Interviewer: A lone histidine borders a largely hydrophobic, helical site on our target, a PF05258 family protein from Leptospira borgpetersenii.

The target sequence: MKEDLIPSKKIETSEFNVILSQMGITEDNLRERIFVHTLRNRWKEIVGPVFASHSEIDSIRSNRLRILVSHNAYKQELLFLQNRIIRESVRFVGKGIVRSIEISIGKLTTFYSPVLPETKEKKA

The starting nanobody, numbered sequentially like the target: QVKLEESGGGSVQTGGSLRLTCAASGRTSDLLFVGWFRQAPGKEREFVSGILPPFGSTGYADSVKGRFTISRDNAKNTVDLQMNSLKPEDTAIYYCAADTLEDLSGKFSKLAYWGQGTQVTVSS

Predicted starting complex, target first:
């Protein structure tokens, strides 16, 4: 009968925006983070294992997927894959989210980072 | 489907501490937001604290900042709220609530999953 037990009260959109602001996040920023998170989880599928180990998704900005690569050689190869990356992204985040890619050379995060809280504990 | 169960409520004197736990079960891999809300008799529900498990971002209502700390145990799928320096005005039923990635595909305007609540009573 009921698949989901929801209390008698709902959260209005404006109240939820206040909650997000207290977390340092706008609704648009949260959506961008969700899309980035989703594509990061599928990155190896999208570009293959070799490119996935030498690149990482930085952000999505104005429908541009910003990618960091460890070496200039990977930049040219990933640029040739742009249409594939866009097409595959539709499967995971939908149309119109990624319309082009931008590639920068830089130092990749040295940890392959599970998504974990960065909150520091304070011990006495 | 995600089920949420709160525990750790009870009675305490002003200045005391309590630790609430929200245990999530079911399809928890897609958890995006987990938060604590409270409702005192005759008052509207209010946001207390929240966490975005994929990103580690946390937030607090102004009335509890510095006194309450939210944390997550990824292995146990639990979210804890450590409540210190409790005051009589913290007396309320505390609810755990969550959204998943699927539930946010269109909007972040409602929380799909709620626990049954746990009573916290702070006496002077």
């Amino acid at each position: 009968m009921k698949e989901d037990l929801i209390p008698s009260k709902k959260i209005e959109t404006s109240e939820f925006n206040v909650i997000l602001s207290q977390m340092g996040i706008t609704e648009d920023n949260l959506r961008e983070r969700i899309f980035v998170h989703t594509l990061r989880n599928r990155w190896k599928e999208i570009v293959g294992p070799v490119f996935a180990s030498h690149s990482e998704i930085d952000s999505i900005r104005s429908n541009r997927l910003r990618i960091l690569v460890s070496h200039n050689a990977y930049k040219q190869e990933l640029l040739f894959l742009q249409n594939r990356i866009i097409r595959e992204s539709v499967r995971f985040v939908g149309k119109g989210i990624v319309r082009s890619i931008e590639i920068s050379i830089g130092k990749l995060t040295t940890f392959y980072s599970p998504v974990l809280p960065e909150t520091k504990e304070k011990k006495a | 489907q995600v089920k949420l169960e709160e525990s750790g409520g009870g009675s305490v004197q002003t200045g005391g501490s309590l630790r609430l736990t929200c245990a999530a079960s079911g399809r928890t891999s897609d958890l995006l937001f987990v938060g604590w809300f409270r409702q005192a008799p005759g008052k509207e529900r209010e946001f207390v604290s929240g966490i975005l498990p994929p990103f580690g971002s946390t937030g607090y209502a102004d009335s509890v900042k510095g006194r309450f700390t939210i944390s997550r145990d990824n292995a146990k799928n639990t979210v804890d709220l450590q409540m210190n320096s409790l005051k009589p005005e913290d007396t309320a039923i505390y609810y755990c609530a969550a959204d998943t990635l699927e539930d946010l595909s269109g909007k972040f305007s409602k929380l799909a999953y709620w626990g049954q609540g746990t009573q916290v009573t702070v006496s002077s």

Designer: That is the target's His37. Every structure and outcome here is predicted, not measured. Mutations are in the binder, and the residues they contact belong to the target.

Interviewer: First comes Gly50Glu + Phe55Leu, in CDR2. Gly50 grazes Met23, while Phe55 lies against Leu30, Arg33, Ile34 and His37. Does the variant hold on more tightly?

Designer: Seemingly not; its predicted grip loosens greatly. No reliable pose emerges. A larger residue at 50 may not fit, and leucine offers less surface than phenylalanine, but the effects are inseparable.

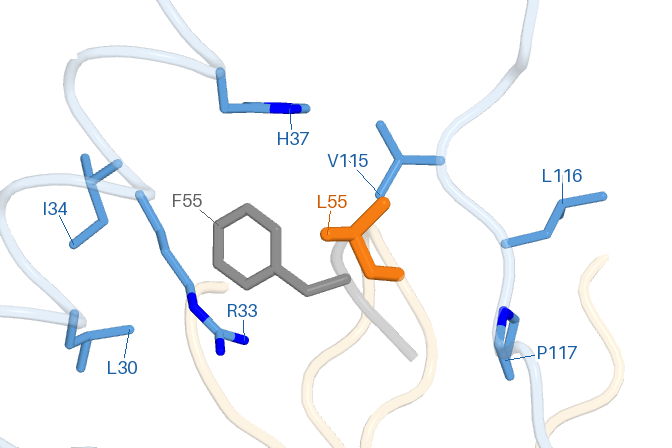
Phe55Leu overlaid on the earlier pose near Leu30, Arg33, Ile34 and His37, with the old side chain gray, the new orange and target residues blue. Only one of the repeated predictions is pictured each time, with dashes for its possible hydrogen bonds; some don't hold up in repeat predictions, and the text doesn't count them.

Interviewer: How does Leu104Val + Ala112Gly affect recognition? Neither CDR3 residue has a lasting contact.

Designer: Predicted recognition looks essentially the same. The smaller replacements make no lasting contact either, so there is probably little to lose.

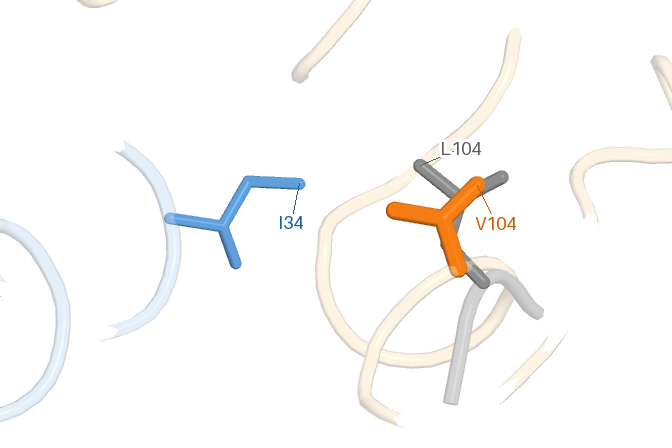
Leu104Val beside the target's Ile34.

Interviewer: Does Leu104Phe + Ser105Tyr do anything? Leu104 has no regular partner, and Ser105 only brushes Arg31.

Designer: Yes, it strengthens predicted binding and becomes the baseline. The pose shifts, with Phe104 meeting Arg31, Ile34 and Phe35. Tyr105 covers Ile34, Phe35, Thr38 and Val93 and hydrogen-bonds to Thr38. The rings probably bury hydrophobic surface their predecessors could not reach.

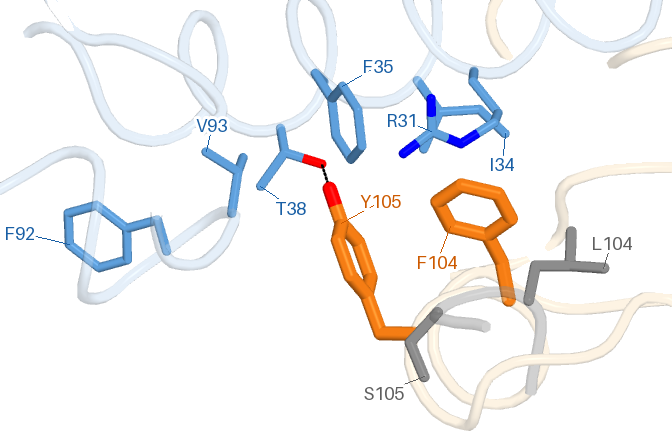
Ser105Tyr + Leu104Phe with the target's Arg31, Ile34, Phe35, Thr38 and Val93.

Interviewer: Is Phe55Gln + Leu101Met an upgrade? Phe55 spans Leu30 to His37, and CDR3's Leu101 rests on Ile34.

Designer: No, it's a large predicted downgrade. Met101 adds His37, but Gln55 keeps only Arg33, and the binder's Tyr105 loses its hydrogen bond. A polar amide is probably poor cover for Leu30 and Ile34.

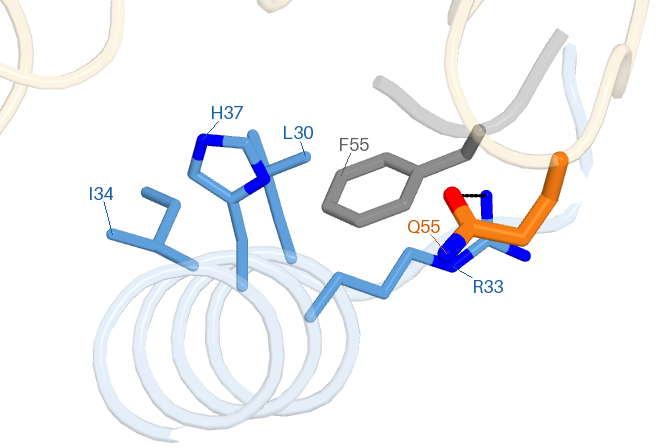
Phe55Gln with the target's Leu30, Arg33, Ile34 and His37.

Interviewer: Assume Ile51Phe + Tyr105Ile + Lys110Ser. Ile51 skims Met23, Tyr105 covers the patch around Phe35, and CDR3's Lys110 skims Lys10 and Ile11. Is binding predicted to drop?

Designer: Yes, it is. The pose shifts, positions 51 and 110 stay marginal, and Ile105 retains only Ile34. Lost reach and the missing hydroxyl may contribute.

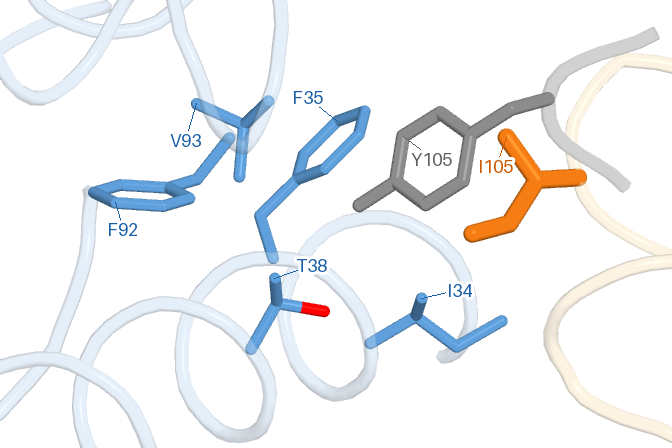
Tyr105Ile with the target's Ile34, Phe35, Thr38 and Val93.

Interviewer: Take Gly59Ile + Leu101His + Lys110Trp. CDR2's Gly59 grazes Gln22 and Met23, Leu101 touches Ile34, and Lys110 is near Ile11. Variant and baseline bind about equally: true or false?

Designer: False; predicted binding is far worse. The nanobody docks differently, with Ile59 on Arg31 and Ile34, His101 on Met23 and Trp110 on His37. The added bulk may not fit the earlier arrangement.

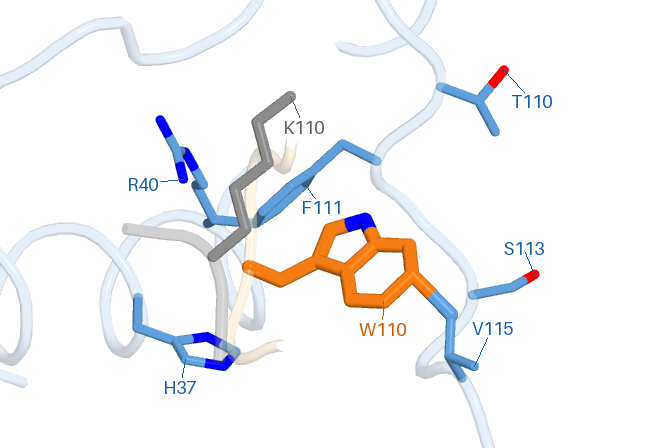
Lys110Trp near the target's His37 and Arg40, with the old binder overlaid on the new pose.

Interviewer: In CDR2, Leu52 contacts Met23 and Leu30, while Thr58 just reaches Met23. Does Leu52Ile + Thr58Tyr grip more tightly?

Designer: Seemingly not; the modelled grip loosens. The pose shifts, Ile52 keeps both partners and adds Ile25, and Tyr58 stays peripheral. These contacts don't explain the decline.

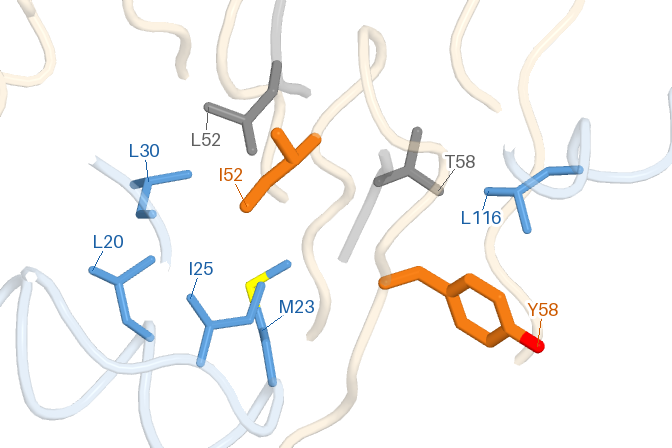
Leu52Ile + Thr58Tyr with the target's Met23, Ile25 and Leu30.

Interviewer: What about recognition with Phe55Met + Tyr105Trp? Both existing rings touch Ile34, with Phe55 also reaching His37 and Tyr105 bonding to Thr38.

Designer: Predicted recognition suffers. Met55 touches only Ile25 and Arg33, and Trp105 only Ile34 and Phe35. The binder's Ser57 also loses its hydrogen bond to Arg33. Shape seems to matter beyond hydrophobicity.

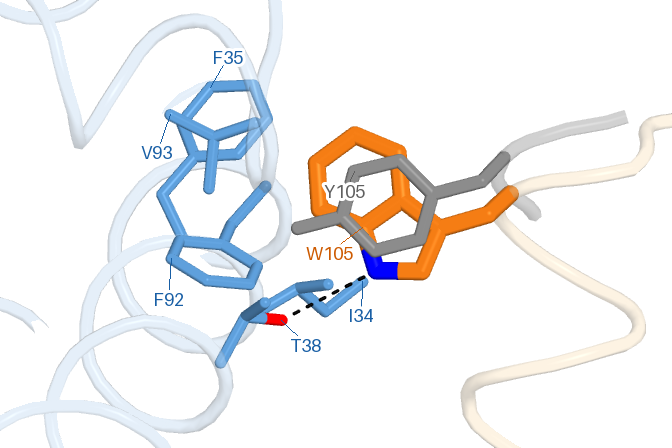
Tyr105Trp with the target's Ile34, Phe35, Thr38 and Val93.

Interviewer: Does Phe55Tyr + Gly59Leu + Tyr105Leu do anything? It replaces those same rings and the glycine beside Gln22 and Met23.

Designer: Yes, it sharply weakens predicted binding. In a shifted pose, Leu59 meets Ile19, Gln22 and Met23, but Tyr55 holds only Ile25 and Arg33, and Leu105 only Ile34. Bulk at 59 may push the binder out of place.

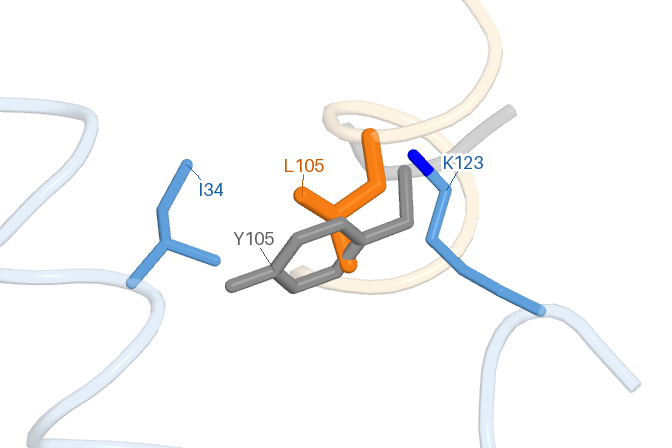
Tyr105Leu near the target's Ile34, with the old binder overlaid on the new pose.

Interviewer: Is Pro53Ile + Ser57Asn + Asp99Ile an upgrade? CDR2's Ser57 hydrogen-bonds to Arg33, while nearby Pro53 and CDR3's Asp99 lack stable contacts.

Designer: Yes, a predicted upgrade, and it carries forward. Ile53 still has no partner. Asn57 bonds to both Arg33 and the Met23 backbone, and Ile99 reaches Phe16, though the binder's Tyr105 leaves Thr38 and Val93. An amide that both donates and accepts hydrogen bonds may help, as may replacing a charge beside an aromatic ring.

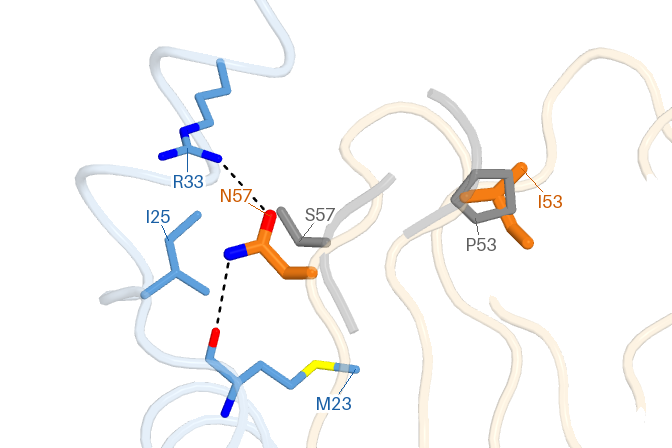
Ser57Asn + Pro53Ile with the target's Met23, Ile25 and Arg33.

Interviewer: Assume Lys110Leu + Leu111Ile. Lys110 now has a backbone hydrogen bond with Ile11, touches Phe16 and forms a salt bridge with Glu27, close to positively charged Arg31. Leu111 brushes Lys9 and Lys10. Should binding drop?

Designer: No, it's predicted to rise, making this the baseline. Leu110 keeps the backbone bond and Phe16 and adds Thr13, while Ile111 stays marginal. The binder's Arg45 gains bonds to the Ser8 and Lys10 backbones, though its Phe104 loses contacts. Nonpolar packing and relief from charge repulsion may outweigh the salt bridge.

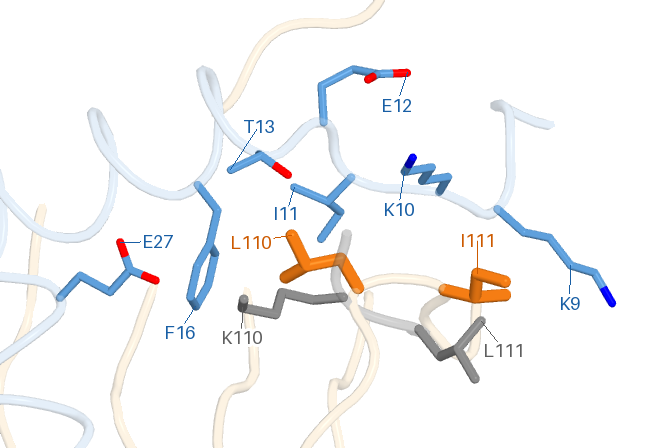
Lys110Leu + Leu111Ile with the target's Lys9, Lys10, Ile11, Thr13, Phe16 and Glu27.

Interviewer: Pro54 touches His37, and Phe55 still spans Leu30 to His37. Pro54Leu + Phe55Tyr binds about as well as the baseline: true or false?

Designer: False; it is predicted to bind worse. Leu54 keeps His37. Tyr55 retains Leu30 and Arg33 and bonds to the Arg33 and Ile34 backbones, but no longer packs against Ile34 or His37. Those bonds may not repay the lost packing, or the loop may need proline's rigidity.

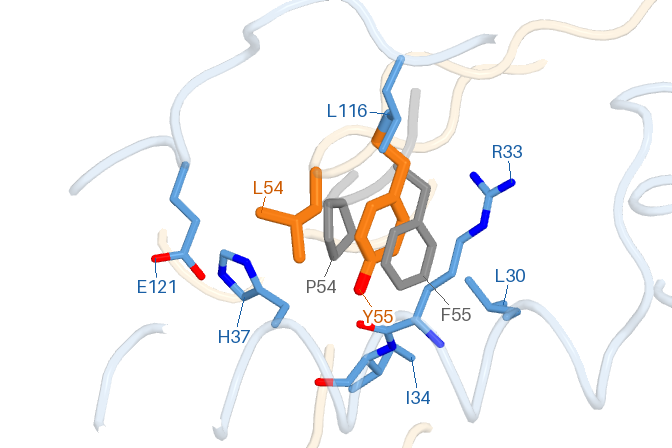
Phe55Tyr + Pro54Leu with the target's Leu30, Arg33, Ile34 and His37.

Interviewer: Does Pro54Lys + Asn57Lys + Tyr105Ser hold on more tightly? Pro54 touches His37, Asn57 links Met23 and Arg33, and Tyr105 now lies on Val93 and Gly94.

Designer: Seemingly not; the predicted grip is far looser. The pose shifts, Lys54 keeps His37, and Ser105 has no lasting contact. Lys57 trades its predecessor's hydrogen bonds for Ile25 packing and a Glu27 salt bridge, apparently too little compensation.

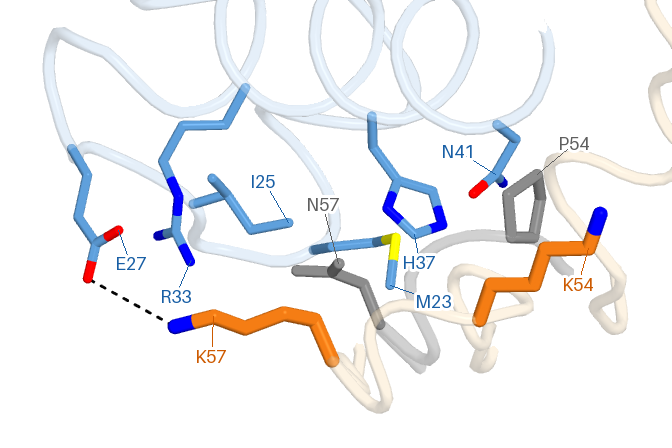
Asn57Lys + Pro54Lys with the target's Met23, Ile25, Glu27, Arg33 and His37.

Interviewer: How does recognition respond to Phe33Met + Gly50Tyr? CDR1's Phe33 contacts Phe16, Ile19 and Met23, and Gly50 grazes Met23.

Designer: Predicted recognition suffers badly. No dependable pose appears, as with Gly50Glu + Phe55Leu. That suggests little room at 50, though both variants also remove an interface phenylalanine.

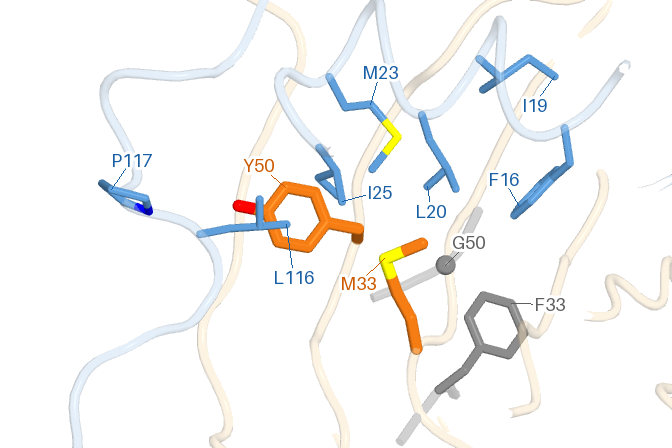
Phe33Met + Gly50Tyr with the target's Phe16, Ile19 and Met23.

Interviewer: Does Leu101Met + Tyr105Gln do anything? Leu101 touches Ile34, and Tyr105 touches Val93 and Gly94.

Designer: Not really; it's predicted to be neutral, so the baseline stays. The pose shifts, Met101 adds His37, and Gln105 settles on Ile34 and Phe35. Tyrosine thus seems replaceable here. Methionine's apparent tolerance also points toward Phe55Gln as the cause of their earlier joint decline.

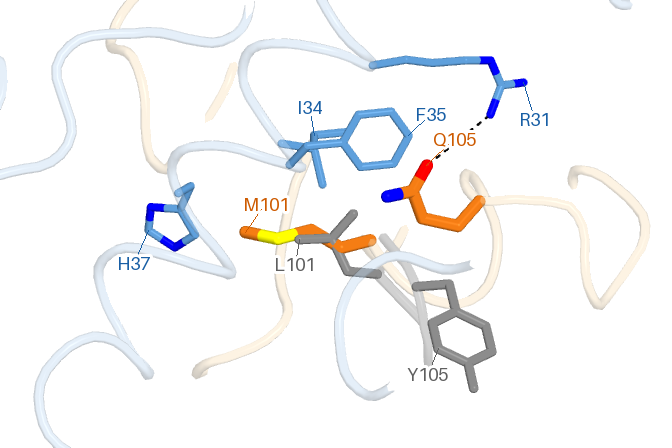
Tyr105Gln + Leu101Met near the target's Ile34, Phe35 and His37, with the old binder overlaid on the new pose.

Interviewer: Which design is best overall?

Designer: The one carrying Pro53Ile + Ser57Asn + Asp99Ile + Leu104Phe + Ser105Tyr + Lys110Leu + Leu111Ile. Its predicted binding is far better than the starting design's, with moderate confidence in the interface.

Its sequence: QVKLEESGGGSVQTGGSLRLTCAASGRTSDLLFVGWFRQAPGKEREFVSGILIPFGNTGYADSVKGRFTISRDNAKNTVDLQMNSLKPEDTAIYYCAAITLEDFYGKFSLIAYWGQGTQVTVSS

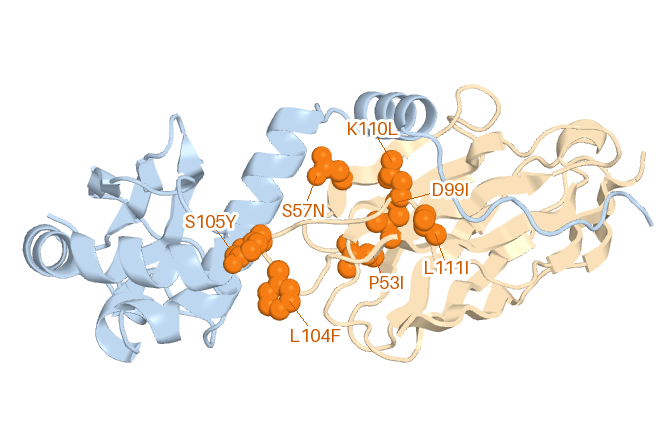
The final complex, with the target pale blue, the binder pale orange and side chains that differ from the start as orange spheres.

Interviewer: What does this target want from a binder?

Designer: The predictions favor broad hydrophobic cover. The binder's Phe33, Phe37, Phe47, Ile99 and Leu110 collectively cover the target's Ile11, Phe16, Ile19 and Met23. The binder's Leu52, Phe55, Leu101 and Phe108 cover the stretch from Leu30 to His37. Position 105 seems to benefit from reach, without strictly needing a ring.

They also favor well-placed polar groups. Asn57 bridges the target's Met23 backbone and Arg33, framework Arg45 pairs with Glu15, and the backbone of binder residues 110 and 112 bonds to the target's Ile11 and Lys9.

They disfavor enlarging the binder's Gly50 or Gly59, replacing its Pro54 or Phe55, and trading packing or hydrogen bonds for a salt bridge to Glu27. Since mutations always come in combination, each preference remains an inference.